The target was a MucBP domain-containing protein from Streptococcus suis: AHAPENGVVKEGEQTITYEYKEKVETPVVKTGSVVARYVIEGTEDEIADDKSVKPTDTPVDEPYGDTPPATITKDGKTYELVRTRTNEGDAPSNGTVVEGEQTITYEYKEKVETPV

The starting binder was an antibody Fv: VH: DVQLQESGPSLVKPSQTLSLTCSVTGDSIKIGFLSWIRKFPGNRLEYMGYVTNDGDTLYNPSLKSRISITRDTSKNQYYLDLNSVTTEDTATYYCANYFLGYWGQGTLVTVSA VL: DIVLTQSPATLSVTPGNSVSLSCRASQSVNKYLHWYQQKSHESPRLLIKAASTLESGIPSRFSGSGSGTDFTLSINSVETEDFGMYFCQQSLNALFTFGGGTKLEIK

The site spanned target strands and loops, chiefly from Asp61 to Pro68 and Arg83 to Thr96. Below, antibody residues are marked HC (heavy chain) or LC (light chain) and numbered sequentially along each chain; unmarked residues belong to the target. All structures and outcomes were computed, and none was confirmed by experiment.

The first candidate changed LC asparagine 93 to aspartate and LC phenylalanine 96 to valine, both in CDR-L3. Following these mutations, the antibody was predicted to bind more tightly, and it became the current lead. LC Asp93 kept the hydrogen bonds to Thr84 and Asn94. LC Val96 largely withdrew from Asn94, while LC Ser91 gained a backbone hydrogen bond there, perhaps because the loop had more room to settle.

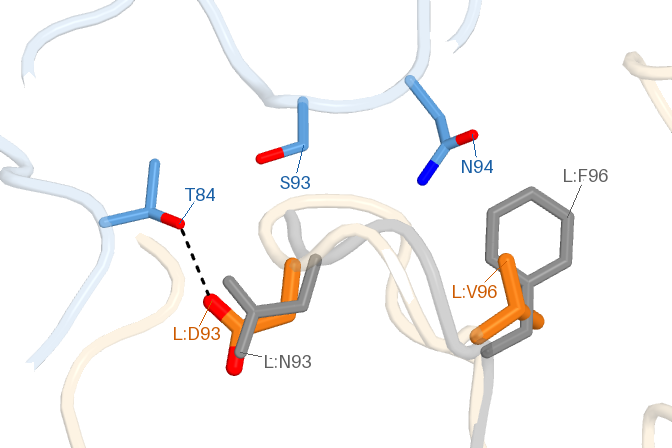
LC Asp93 and LC Val96 near Thr84, Ser93 and Asn94, with old side chains gray, new ones orange and target residues blue. In every panel, a dashed line is a polar contact in that particular model; the description keeps to bonds found in a majority of the models.

Once HC leucine 58 to lysine (CDR-H2) and HC phenylalanine 99 to tryptophan (CDR-H3) were in the sequence, predicted affinity was far lower, and both were discarded. The leucine had rested against Thr67, and the phenylalanine had grazed Pro63 and Thr96. No reliable binding geometry emerged, so added charge and bulk were only possible causes.

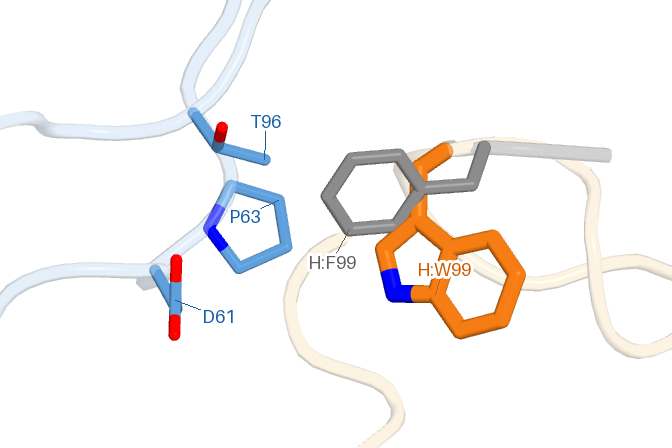
HC Trp99 near Asp61, Pro63 and Thr96, overlaid on the lead's pose.

Within CDR-L3, LC serine 91 to aspartate and LC aspartate 93 to arginine strongly disfavored modelled binding and were dropped. Both original residues had hydrogen-bonded to Asn94 through their backbones. The candidate could not be placed reliably; the altered charges may have disturbed this close approach.

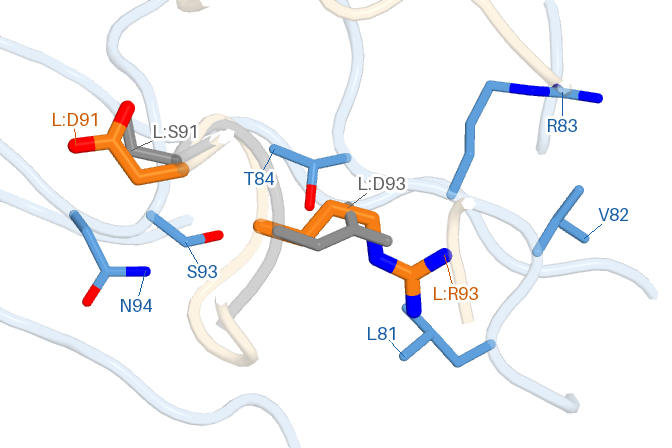
LC Asp91 and LC Arg93 near Thr84, Ser93 and Asn94, overlaid on the lead's pose.

In terms of predicted binding, HC tyrosine 98 to histidine (CDR-H3) with LC glutamine 27 to tyrosine (CDR-L1) was neither a gain nor a loss. Where the old residues had made only glancing contact, HC His98 hydrogen-bonded to Asn94 and the Tyr64 backbone, and LC Tyr27 lay against Arg83. LC Asn30 lost its packing against Thr86, possibly offsetting these additions. The lead stood.

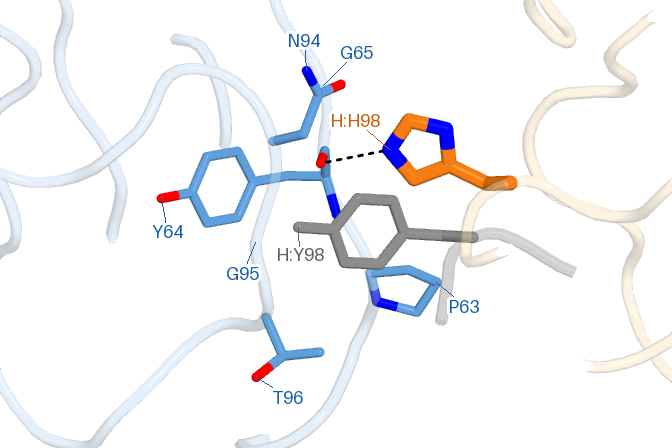
HC His98 near Pro63, Tyr64 and Asn94.

Against the target, the candidate carrying LC asparagine 30 to histidine and LC tyrosine 32 to lysine was predicted to perform far worse than the current lead, and was set aside. The original CDR-L1 residues had covered Thr86 and Pro92 and bonded to the Thr86 and Asp90 backbones. Aromatic rings stack well on proline, so losing that ring may have mattered, although the new structure was too uncertain to tell.

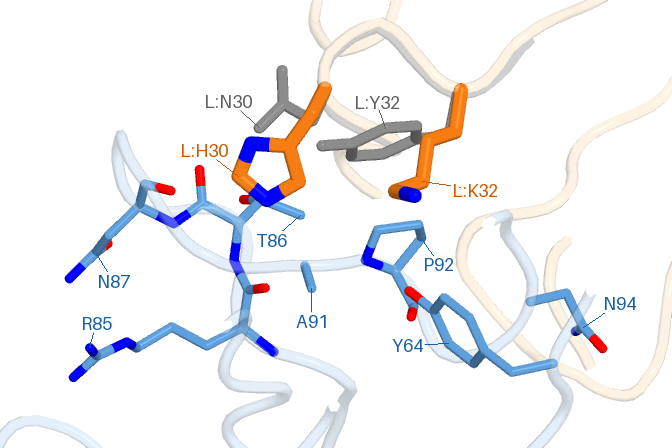
LC His30 and LC Lys32 near Thr86 and Pro92, overlaid on the lead's pose.

Following HC phenylalanine 33 to leucine (CDR-H1) and LC alanine 94 to histidine (CDR-L3), the antibody was expected to bind more tightly, and both mutations were kept. HC Leu33 retained Tyr64 but released Pro63, while LC His94 reached beyond Thr67 to Pro68. LC Ser91 also settled against Asn94. The added packing may have outweighed a lost hydrogen bond from LC Asp93 to Thr84.

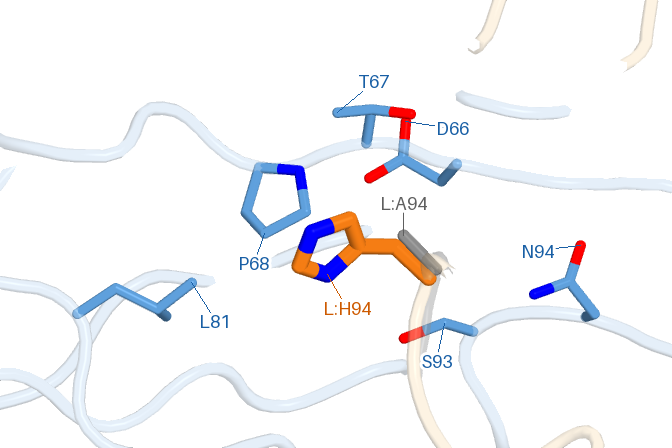
LC His94 near Thr67, Pro68 and Asn94.

Once LC tyrosine 32 to valine and LC serine 91 to valine were introduced, computed affinity was far lower, and neither was retained. The tyrosine had engaged Asp90 and Pro92, and the serine Asn94, but neither valine held a lasting contact and the antibody shifted on the target. Short, branched side chains apparently could not replace this pairing of a ring and a small polar group.

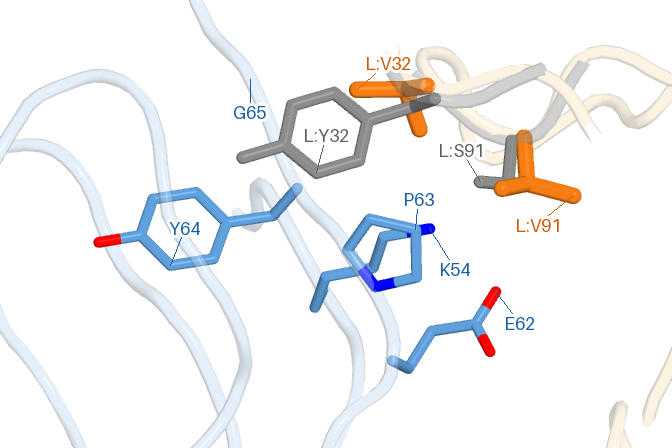
LC Val32 and LC Val91 with Glu62, Pro63 and Tyr64, the lead overlaid on the candidate's pose.

Within CDR-H2, HC tyrosine 50 to asparagine and HC threonine 57 to proline disfavored predicted binding, leaving the lead unchanged. HC Tyr50 had lain over Gly65 and hydrogen-bonded to Thr67 and the Gly65 and Asp66 backbones. Asparagine, probably too short to do so, merely brushed Asn94. The proline, like the threonine, scarcely met Thr67.

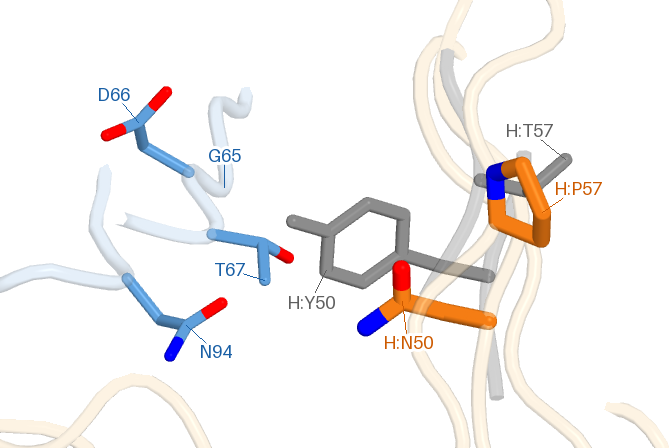
HC Asn50 and HC Pro57 near Gly65, Asp66 and Thr67.

In terms of modelled binding, HC tyrosine 50 to phenylalanine with LC tyrosine 32 to phenylalanine was about level with the current lead and was not adopted. Both side chains lost their hydrogen bonds, but the rings still covered Gly65 and Pro92, respectively. This suggested that packing mattered more than the hydroxyls, although a new backbone bond from HC Thr57 to Thr67 may have compensated.

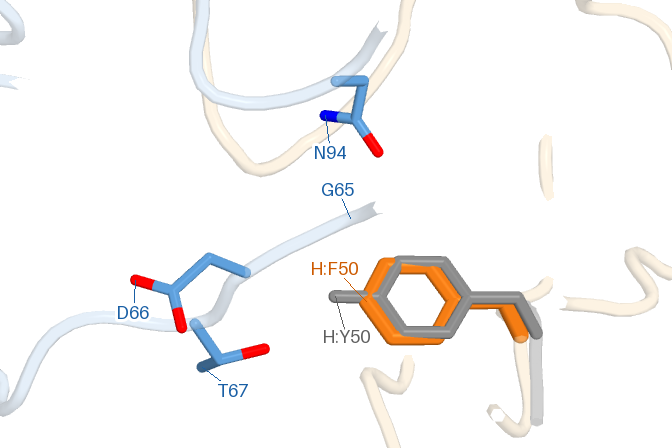
HC Phe50 near Gly65, Asp66 and Thr67.

Against the target, the candidate with HC lysine 30 to asparagine (CDR-H1) and HC tyrosine 98 to leucine was predicted to perform on par with the lead, which stayed. HC position 30 traded a faint contact with Pro63 for one with Glu62, and HC Leu100 gained packing against Pro63. Neither residue at HC position 98 steadily engaged the target, which plausibly explained its tolerance.

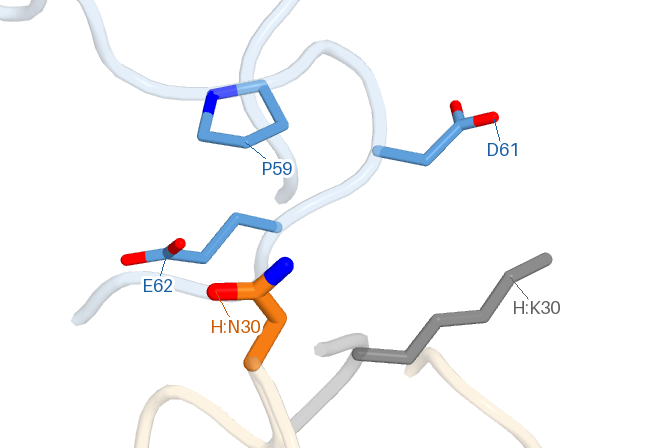
HC Asn30 near Pro59, Asp61 and Glu62.

Following HC threonine 52 to serine (CDR-H2) and HC phenylalanine 99 to lysine, the antibody was predicted to bind much less tightly, and the pair was rejected. HC Ser52 lost only a marginal contact with Gly65. HC Phe99, however, had lain against Asn94 and Gly95, whereas lysine just skimmed Thr96. A flexible, charged chain probably covered this strand less well than a flat ring.

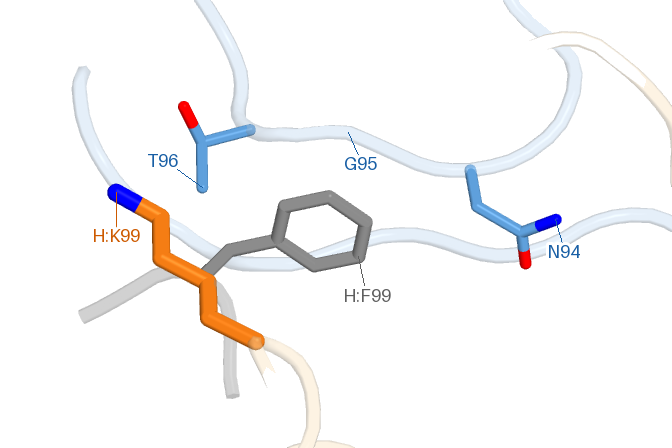
HC Lys99 near Asn94, Gly95 and Thr96.

Once HC leucine 33 to phenylalanine and HC leucine 58 to phenylalanine were in place, expected affinity was lower, so both leucines stayed. HC Phe33 regained Pro63 and HC Phe58 still met Thr67, but LC His94 lost its backbone bond to Asn94. The larger rings may have altered how the neighboring loop sat.

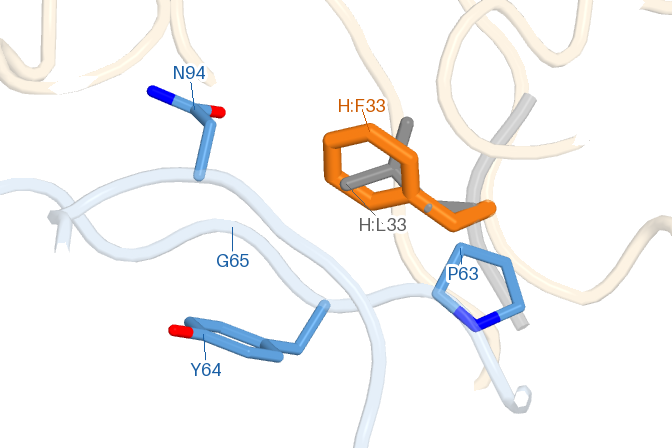
HC Phe33 near Pro63, Tyr64 and Gly65.

Within the binding region, HC lysine 30 to isoleucine and HC tyrosine 50 to arginine favored predicted binding, giving a new lead. HC Ile30 packed against Glu62, where lysine had only grazed Pro63. HC Arg50 gave up the bonds to the target backbone but was long enough to cover Gly65 and hydrogen-bond to Thr67. HC Asp56 also gained a bond to Thr67, and HC Leu100 met Pro63. Neither mutation could be credited alone.

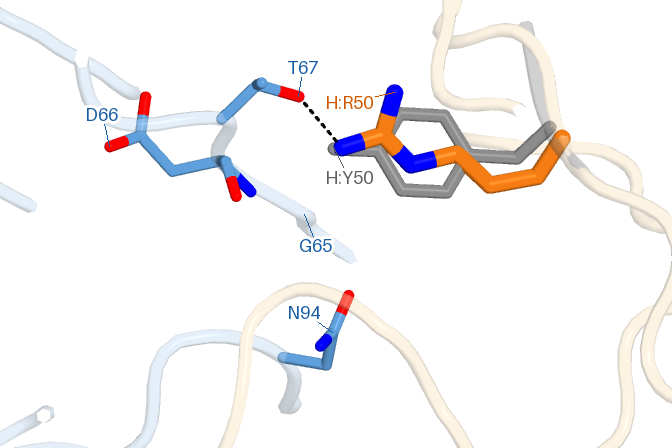
HC Arg50 near Gly65, Asp66 and Thr67.

In terms of computed binding, LC serine 91 to asparagine with LC leucine 92 to phenylalanine was a large step backward and was not kept. Local contacts did not explain this: most survived, and LC Phe92 added Arg85. Elsewhere, HC Asp54 gained a salt bridge to Lys54, but HC Phe99 lost Asn94, HC Leu100 lost Pro63, and LC Asn30 lost its bond to Thr86. Extra bulk in CDR-L3 may have unsettled the wider interface.

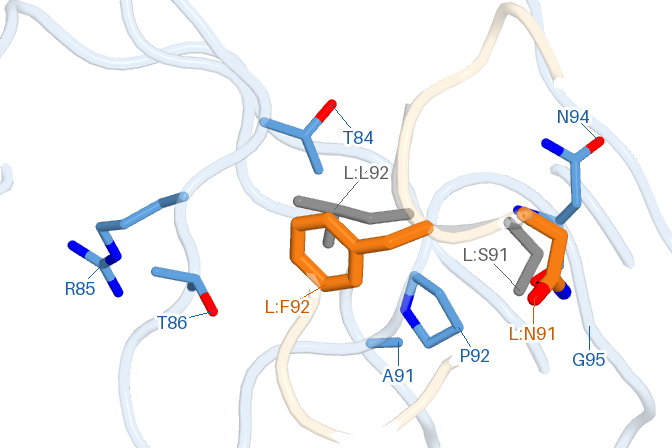
LC Asn91 and LC Phe92 near Arg85, Thr86, Pro92 and Asn94.

Against the target, the candidate with HC aspartate 56 to threonine (CDR-H2) and LC leucine 92 to arginine was predicted to perform far worse, and the lead held. HC Thr56 lost the bond to Thr67. LC Arg92 kept Thr86 and the backbone bond to Ser93 but released Thr84 and Pro92, suggesting that this patch suited a compact hydrophobic group.

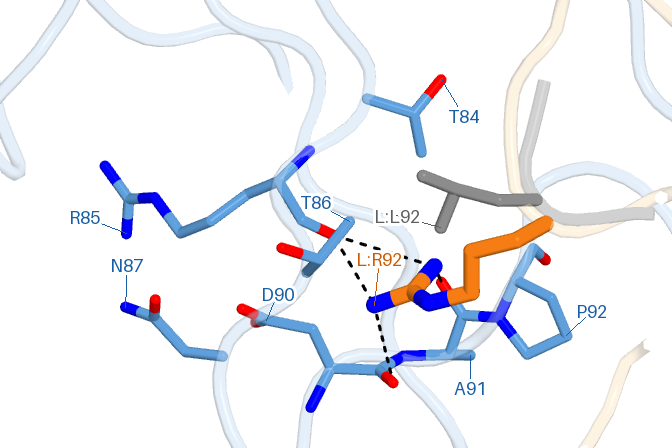
LC Arg92 near Thr84, Thr86 and Pro92.

Following HC threonine 57 to asparagine and HC leucine 58 to isoleucine, the antibody was expected to bind less tightly, and both were discarded. HC Asn57 gained a backbone bond to Thr67, but HC Ile58 hardly reached that residue. Branching closer to the backbone may have cost the packing that leucine supplied.

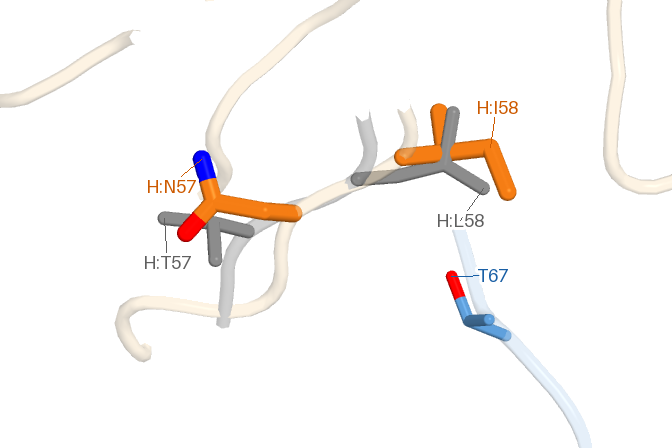
HC Asn57 and HC Ile58 near Thr67.

The best design overall was predicted to bind far better than the starting antibody, with a confidently modelled interface: VH: DVQLQESGPSLVKPSQTLSLTCSVTGDSIIIGLLSWIRKFPGNRLEYMGRVTNDGDTLYNPSLKSRISITRDTSKNQYYLDLNSVTTEDTATYYCANYFLGYWGQGTLVTVSA VL: DIVLTQSPATLSVTPGNSVSLSCRASQSVNKYLHWYQQKSHESPRLLIKAASTLESGIPSRFSGSGSGTDFTLSINSVETEDFGMYFCQQSLDHLVTFGGGTKLEIK

It carried HC Ile30, HC Leu33, HC Arg50, LC Asp93, LC His94 and LC Val96.

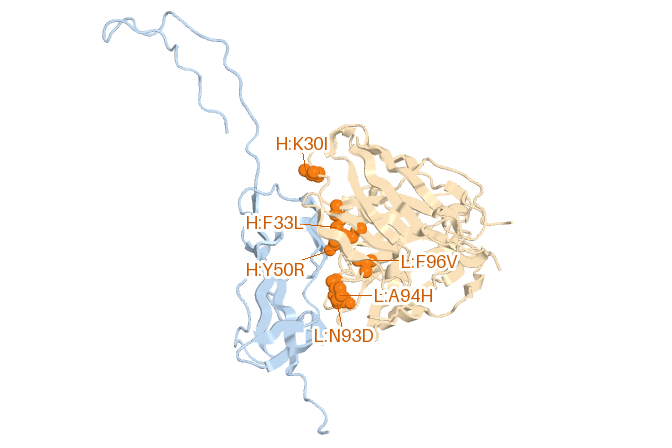
The final complex, with the target pale blue, the antibody pale orange and mutated side chains as orange spheres.

Because mutations came in pairs, preferences at single positions remained inferences. The predictions favored a CDR-L3 backbone bonded to Ser93 and Asn94, with a small serine at LC 91 and leucine at LC 92 against Thr84, Thr86 and Pro92. Around this center, they favored an aromatic ring at LC 32 on Pro92, phenylalanine at HC 99 along Asn94 to Thr96, and histidine at LC 94 reaching Pro68. Across the site, they favored leucine at HC 58 on Thr67, a side chain at HC 50 long enough to cover Gly65, and aliphatic residues at HC 30 and HC 33 beside Glu62 and Pro63. HC 98 tolerated change. The predictions argued against enlarging LC 91, removing the ring at LC 32, and placing positive charge or extra bulk at LC 92, HC 58 or HC 99.